Reshaping a minibinder for an archaeal HicA toxin

The starting design is a 91-residue minibinder that lays a four-stranded sheet against a HicA-family addiction module toxin from a Nitrososphaeria archaeon. All structures and binding effects described here are model predictions, and none is an experimental finding.

The target sequence, which may be one domain of the protein: MSRLPNLSARDVAKRLHKLCFKKERQKGSRLTLGRSTGEKVTLPVHCDRELSRGVMKQVINLLEDRFNYTRPEAIEFLRTGRPLKIDCPLTY

The starting binder: QYELSEKDREEVLRAAKVIAVNFLNGDDELKGLDEPIEEGVSVEADIDADTPDIAYIEASASKDGEKVFLLIQAKKEDGKWKFQVNYVERQ

Predicted structure:
């Protein structure tokens, strides 16, 4: 089983951007990313600081539950930034 | 095909640089993307991932110690690129 990747909040934002997450709110050290279909994740933002295992597990659970990734697929996506599929219409 | 054509790549990156400079200047409208980039600004853009019709761009611009970092999504619809800024970080 692959170990969880060591990612900062910016790194996770870059990954989830490819699943059409965008910044909805940032208040102090808390960043909320959301998707038009209702998915949300809140990340603690500290420069260069890696996210805790608990926060990373929340992101992995989101990928498994809402995007139908297996756990290895979710870990690989977070490691590489390459999503299994891209279906993100622009809202204008 | 998985990646953008060279022509589309050049177009998307140029537009992303204009967007970053506009955000640096406090103008968050997504228009005038084919205009020249103003002088005296350091600007960079790079495609993080793409398909023939979608690009995910990291862009930054700086002037006089002020910096912005953006995550931009570009999608080609009806032969025309449309852009959306999904993340802004100011320094």
């Amino acid at each position: 089983m692959s170990r969880l990747p060591n990612l900062s909040a910016r790194d996770v934002a870059k990954r989830l951007h490819k699943l059409c997450f965008k910044k909805e709110r940032q208040k102090g050290s808390r960043l909320t990313l959301g998707r038009s279909t209702g998915e949300k994740v809140t990340l603690p933002v500290h420069c260069d600081r890696e996210l805790s295992r608990g926060v990373m597990k929340q992101v992995i659970n989101l990928l498994e539950d809402r995007f139908n990734y297996t756990r290895p697929e979710a870990i690989e996506f977070l490691r590489t930034g390459r999503p299994l599929k891209i279906d993100c219409p622009l809202t204008y | 095909q998985y990646e953008l054509s060279e022509k589309d790549r050049e177009e998307v990156l140029r537009a992303a640089k204009v967007i970053a400079v506009n955000f640096l200047n406090g103008d968050d409208e997504l228009k005038g993307l084919d205009e020249p980039i103003e002088e005296g600004v350091s600007v960079e853009a790079d495609i993080d991932a793409d398909t023939p019709d979608i690009a995910y761009i990291e862009a930054s611009a700086s002037k006089d110690g002020e910096k912005v970092f953006l995550l931009i999504q570009a999608k080609k619809e009806d032969g025309k690129w449309k852009f959306q800024v999904n993340y802004v970080e100011r320094q």

The binder's first three strands face a target helix carrying Arg10, Ala13, Lys14, His17 and Lys18. Its fourth strand makes backbone hydrogen bonds with the target's Lys23, and its Asp48, Glu58 and Glu89 form salt bridges with the target's Lys18, Lys14 and Arg10, respectively. Each design below changes the best design so far and is compared with it.

What happens on changing lysine 75 to isoleucine? This lysine, on the binder's third strand, rests against the target's Leu90. The design scores about the same, so the starting sequence stays. Isoleucine might seem a natural partner for leucine, but the model cannot place this variant with confidence, leaving its contacts uncertain.

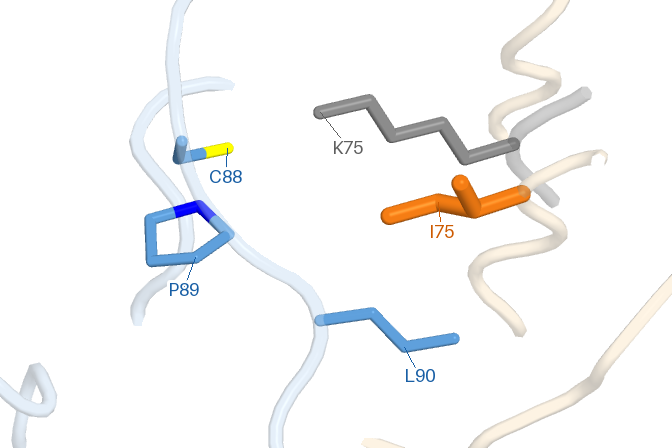
Lysine 75 to isoleucine near the target's Cys88, Pro89 and Leu90, with the old side chain in gray, the new one in orange and target residues in blue. In every panel, a dashed line is a polar contact in that particular model; the text counts only contacts that most of the models share.

How about tyrosine 56 to phenylalanine, on the second strand? The tyrosine lies against the target's His17, Lys18 and Ile86 and hydrogen-bonds to the backbone of Lys18. The result is far superior by the score and becomes the best design so far. Phe56 keeps all three neighbors and adds the target's Cys20 and Cys88. Losing the hydroxyl probably lets the ring settle into a largely nonpolar pocket, which seems to be worth more than the hydrogen bond.

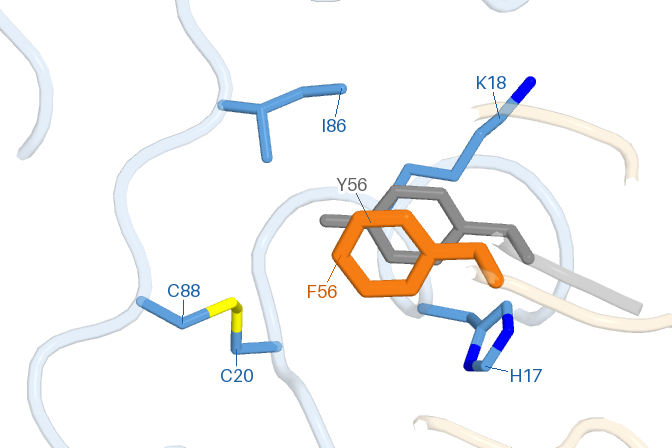
Tyrosine 56 to phenylalanine, with the target's His17, Lys18, Cys20, Ile86 and Cys88.

What comes of changing valine 85 to aspartate? The valine sits on the fourth strand and only grazes the target's Lys22. By the score this design is inferior, and valine stays. Asp85 forms a salt bridge with the target's Lys23, and contacts appear with its Arg10 and Gln26, but the binder's Asp48 stops packing against Lys18 while its Thr51 and Ile54 leave Ile86. The gains on one side of the sheet apparently fail to cover the losses on the other.

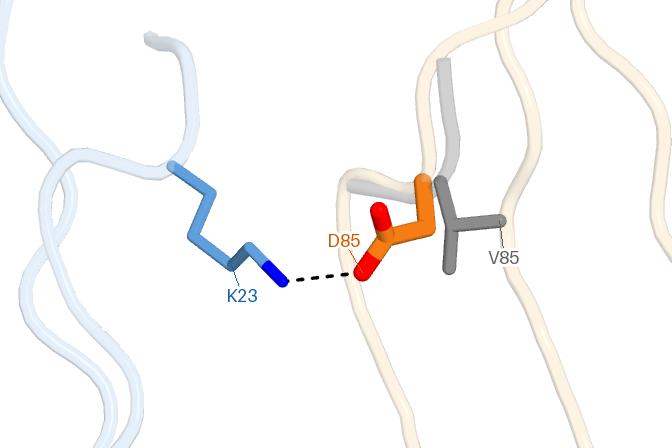
Valine 85 to aspartate beside the target's Lys23, with the old binder laid onto the new pose.

Does changing glutamate 77 to tyrosine matter? This third-strand glutamate has no lasting contact with the target. The score is essentially unchanged, and the substitution is left behind. Tyr77 hydrogen-bonds to the target's Thr91, including its backbone, but bonds so near the end of a chain may be too exposed to add much.

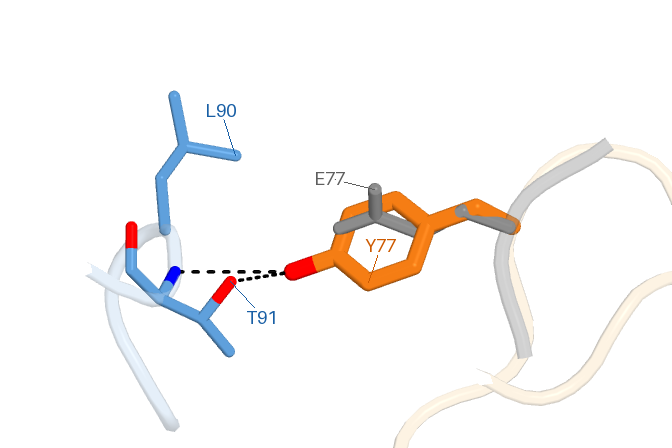
Glutamate 77 to tyrosine, with the target's Leu90 and Thr91.

What if phenylalanine 56 to asparagine is paired with glutamine 84 to aspartate? Phe56 occupies the pocket between the target's helix and cysteines, while Gln84, on the fourth strand, brushes the target's Lys22, Thr91 and Tyr92. The pair proves far inferior by the score and is dropped. No reliable pose emerges. A small polar side chain would plausibly leave the pocket underfilled, though the two effects cannot be separated.

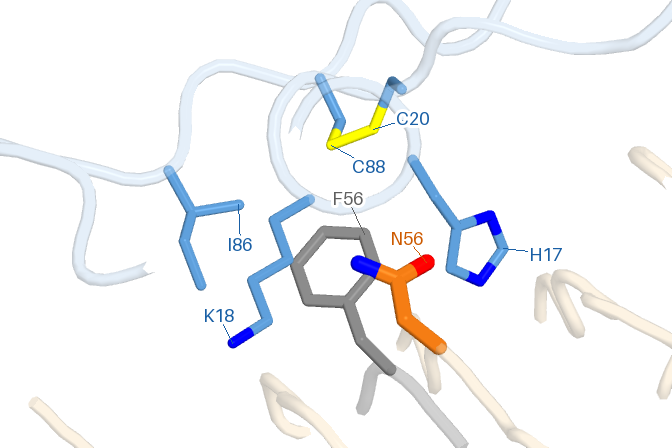
Phenylalanine 56 to asparagine, with the target's His17, Lys18, Cys20, Ile86 and Cys88.

How does phenylalanine 56 to histidine fare, exchanging the ring in that pocket for another? It is inferior by the score, so phenylalanine remains. His56 still meets the target's His17 and Lys18 but loses Cys20, Ile86 and Cys88, and the binder's Asp50 replaces its Ile54 against Ile86. The smaller, more polar ring seems a poorer match for the pocket's nonpolar side.

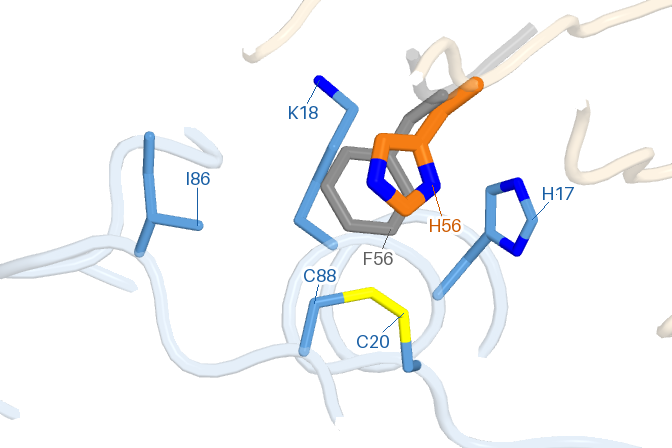
Phenylalanine 56 to histidine, with the target's His17, Lys18, Cys20, Ile86 and Cys88.

And aspartate 50 to glutamine, on the first strand? The aspartate makes only glancing contact with the target's Ile86. This design is superior by the score and is carried forward. Gln50 touches Ile86 just as lightly. Elsewhere, the binder's Val88 gains a backbone hydrogen bond to the target's Lys23, and its Ile54 slips off Ile86. Removing a charge beside a nonpolar residue may help, but the contacts give no clear explanation.

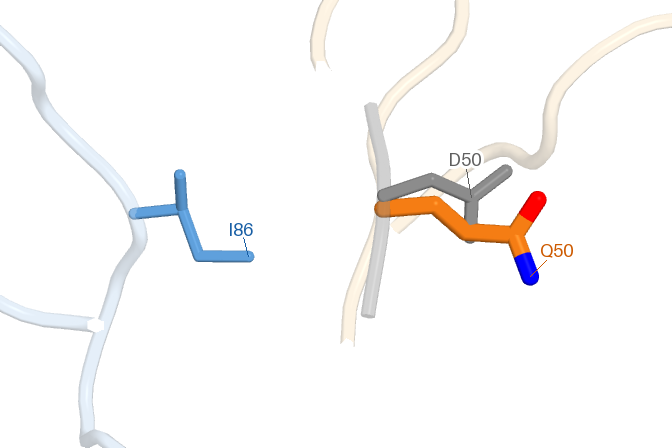
Aspartate 50 to glutamine beside the target's Ile86.

What do phenylalanine 56 to tryptophan and glutamine 84 to valine do together? Phe56 holds its pocket, and Gln84 now leans on the target's Tyr92 and hydrogen-bonds to its backbone. The score rates the combination far inferior, and neither substitution is kept. The model finds no convincing placement. Tryptophan may be too bulky, and valine cannot make glutamine's side-chain hydrogen bond, so either could contribute.

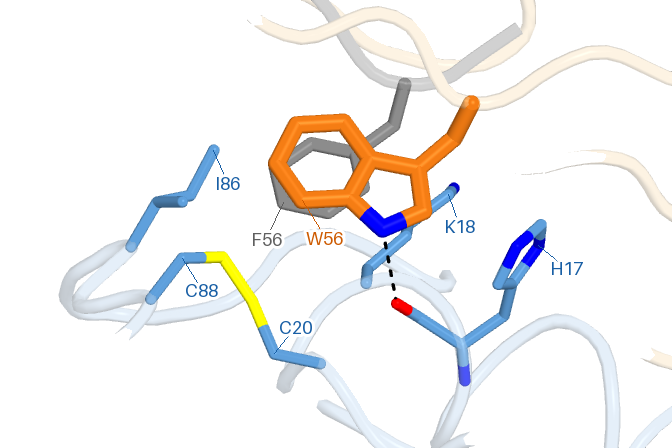
Phenylalanine 56 to tryptophan, with the target's His17, Lys18, Cys20, Ile86 and Cys88.

What is the effect of changing phenylalanine 69 to methionine? This third-strand ring lies against the target's Arg10 and Lys14. The two designs are about level by the score, and Phe69 stays. Met69 touches only Arg10. The binder also loses some packing on the target's Ala13 and Lys14 while gaining some on Ile86 and Thr91, changes that may roughly cancel.

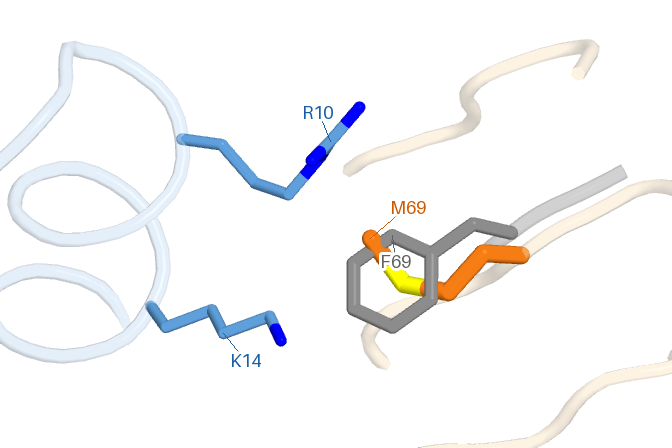
Phenylalanine 69 to methionine, with the target's Arg10 and Lys14.

Where does phenylalanine 56 to valine lead when joined by isoleucine 72 to methionine? Phe56 is still in its pocket, and Ile72, on the third strand, just skims the target's His17. The design is far inferior by the score and is set aside. Its pose is too uncertain to read. Valine is nonpolar but probably too short to span the pocket, although this pair cannot show which substitution is responsible.

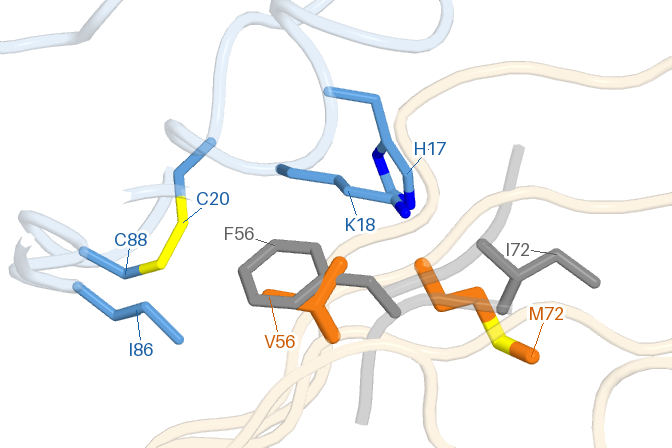
The design combining phenylalanine 56 to valine with isoleucine 72 to methionine, shown with the target's His17, Lys18, Cys20, Ile86 and Cys88.

What about asparagine 86 to leucine? This fourth-strand asparagine hydrogen-bonds to the target's His17, nestles against His17 and Lys22, and pairs backbone to backbone with Lys23. Leucine is inferior by a wide margin in the score, so Asn86 is retained. The variant has no dependable pose. Leucine is similar in size but lacks the amide, which suggests that the hydrogen bond to His17 helps hold the strand in place.

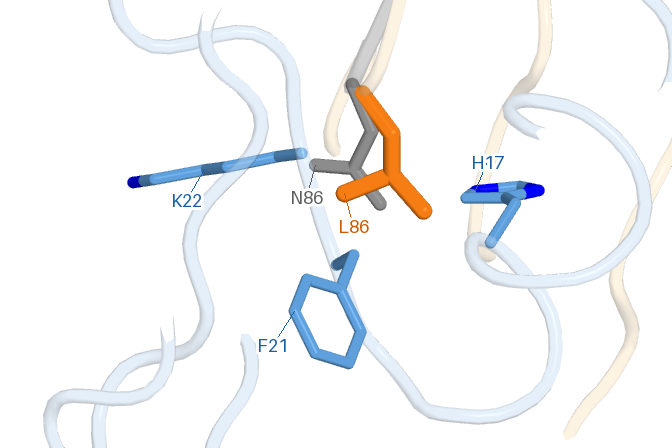
Asparagine 86 to leucine near the target's His17, Phe21 and Lys22, with the variant laid onto the earlier design's pose.

How does the interface respond to changing leucine 71 to isoleucine? The leucine reaches from the third strand to the target's Ala13, Lys14 and His17. By the score the design is far inferior, and it is discarded. The model no longer settles on a pose. Isoleucine has the same atoms but branches closer to the backbone, so this spot on the helix appears to demand a particular shape.

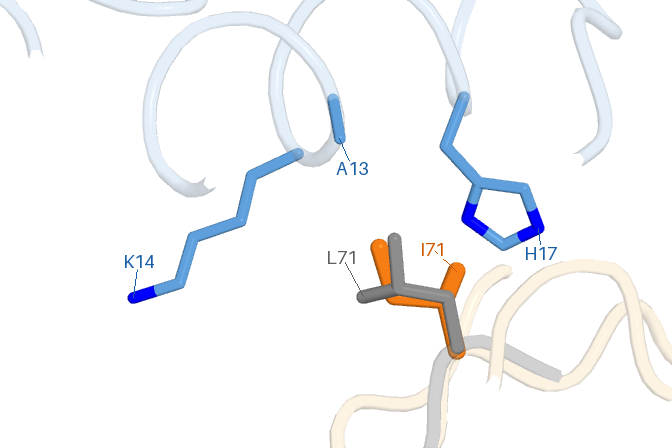
Leucine 71 to isoleucine near the target's Ala13, Lys14 and His17, with the variant laid onto the earlier design's pose.

What does isoleucine 72 to methionine do alone, given that Ile72 hardly meets the target's His17? It comes out far inferior by the score, and isoleucine stays. Met72 gains a backbone hydrogen bond to His17, which does not explain the drop. Isoleucine may be supporting the binder's own fold. Either way, the earlier pair's result cannot be pinned on Val56 alone.

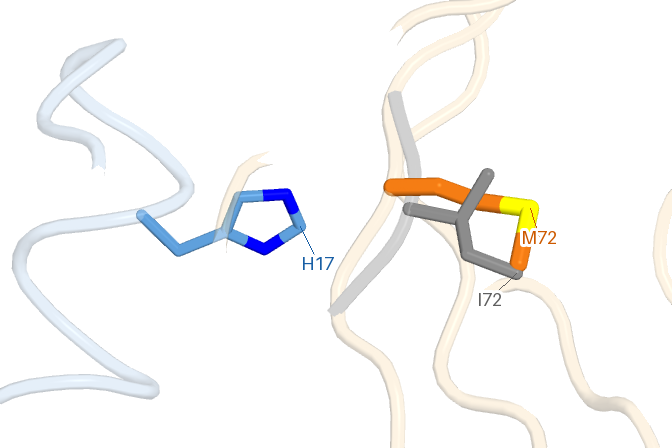
Isoleucine 72 to methionine beside the target's His17.

What follows from changing glutamine 84 to tyrosine? The glutamine still rests on the target's Tyr92 and bonds to its backbone. The new design is superior by the score and takes over as the best design so far. Tyr84 makes no persistent contact with the target, so the contacts do not account for the gain. The bond to Tyr92 does appear to be dispensable.

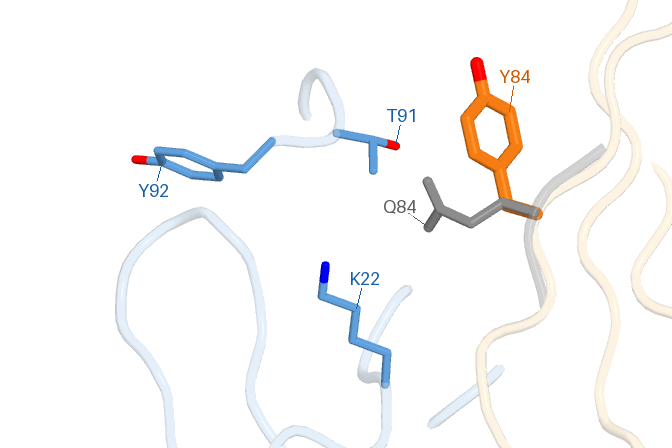
Glutamine 84 to tyrosine, with the target's Lys22, Thr91 and Tyr92.

How does leucine 71 to phenylalanine play out, where the leucine meets the target's Ala13, Lys14 and His17? The score marks it as far inferior, and Leu71 remains. Phe71 touches the same three residues, but the binder's neighboring Phe69 loses the target's Lys14. The ring may crowd a space that fits leucine closely, in keeping with the sensitivity to shape seen with isoleucine.

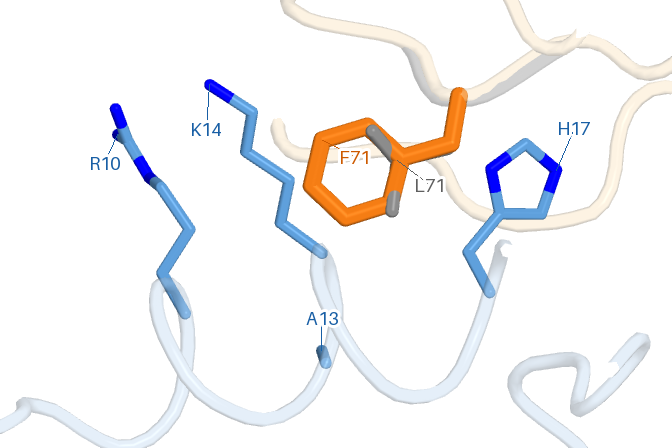
Leucine 71 to phenylalanine, with the target's Arg10, Ala13, Lys14 and His17.

What happens when the original ring returns, through phenylalanine 56 to tyrosine? Phe56 currently contacts the target's His17, Lys18, Cys20, Ile86 and Cys88. The reversal is far inferior by the score and is not adopted. Tyr56 loses both cysteines, mirroring the earlier comparison and supporting the idea that the hydroxyl keeps the ring from seating fully.

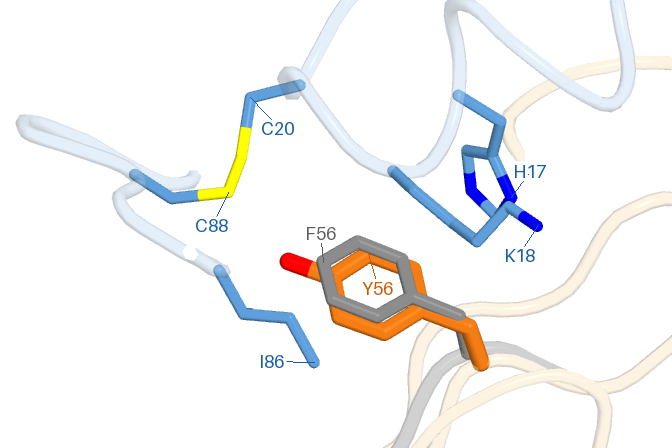
Phenylalanine 56 to tyrosine, with the target's His17, Lys18, Cys20, Ile86 and Cys88.

And phenylalanine 56 to glutamine, in that same pocket? This design is far inferior by the score, leaving Phe56 in place. Gln56 hydrogen-bonds to the backbone of the target's His17, and the pose shifts. The binder's Asp48 and Ala49 stop packing on Lys18 and its Thr51 leaves Ile86, while new contacts form with the target's Lys23, Leu90 and Thr91. A flexible polar side chain seems unable to anchor the sheet as the ring does.

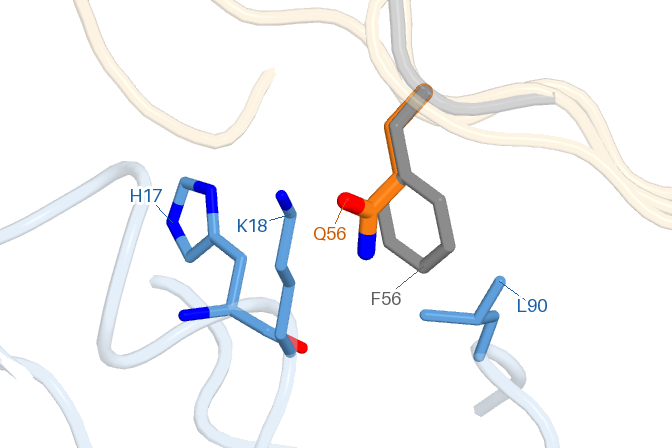
Phenylalanine 56 to glutamine near the target's His17, Lys18 and Leu90, with the old binder laid onto the new pose.

What results from combining glutamate 35 to lysine with phenylalanine 69 to tyrosine? Glu35 sits in a binder loop with no regular target contact, and Phe69 lies against the target's Arg10 and Lys14. Together they are superior by the score, and both are kept. Lys35 also stays clear of the target, Tyr69 touches only Arg10, and the binder's Asp48 picks up Lys14. Tyrosine's polar tip may suit these charged surroundings, but neither substitution is tested alone, so neither can take the credit.

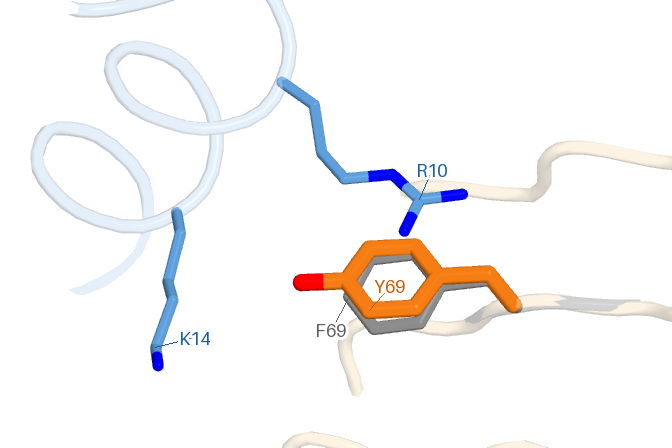
Phenylalanine 69 to tyrosine, with the target's Arg10 and Lys14.

That design is the best overall, far superior to the start by the score and with a confidently predicted interface. It carries Lys35, Gln50, Phe56, Tyr69 and Tyr84.

Its sequence: QYELSEKDREEVLRAAKVIAVNFLNGDDELKGLDKPIEEGVSVEADIDAQTPDIAFIEASASKDGEKVYLLIQAKKEDGKWKFYVNYVERQ

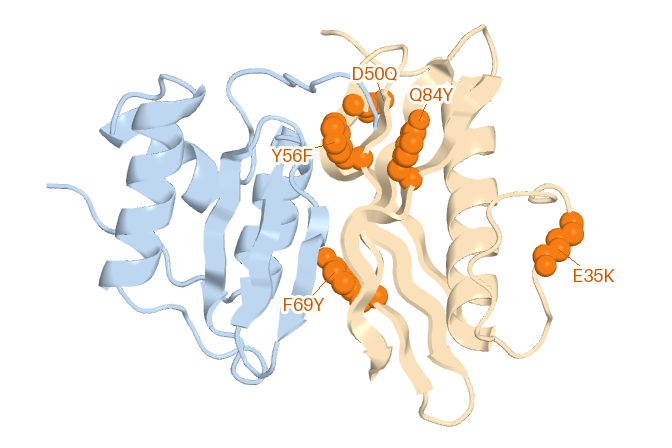
The final complex, with the target in pale blue, the binder in pale orange and side chains that differ from the start as orange spheres.

For this target, the predictions favor a sheet anchored at three binder positions. Position 56 wants phenylalanine, a nonpolar ring that reaches from the target's His17 and Lys18 to Cys20, Ile86 and Cys88. Position 71 wants leucine against the helix. Position 86 favors asparagine, hydrogen-bonded to the target's His17, while its backbone and that of Val88 bond to the target's Lys23.

Around these anchors, the modelled complex keeps the binder's Asp48, Glu58 and Glu89 paired with the target's Lys18, Lys14 and Arg10. None is varied here, and Glu89 also sits near a like charge, the target's own Asp48. The binder's Tyr87 covers the target's Ala13, Lys23 and Leu31, and position 69 tolerates several large side chains against Arg10. Gln50 and Tyr84 are favored despite little or no direct contact.

The predictions argue against polar groups at binder position 56, a different shape at 71, leucine at 86 and methionine at 72. They also discourage adding a salt bridge or hydrogen bond at the expense of packing around the target's Lys18 and Ile86.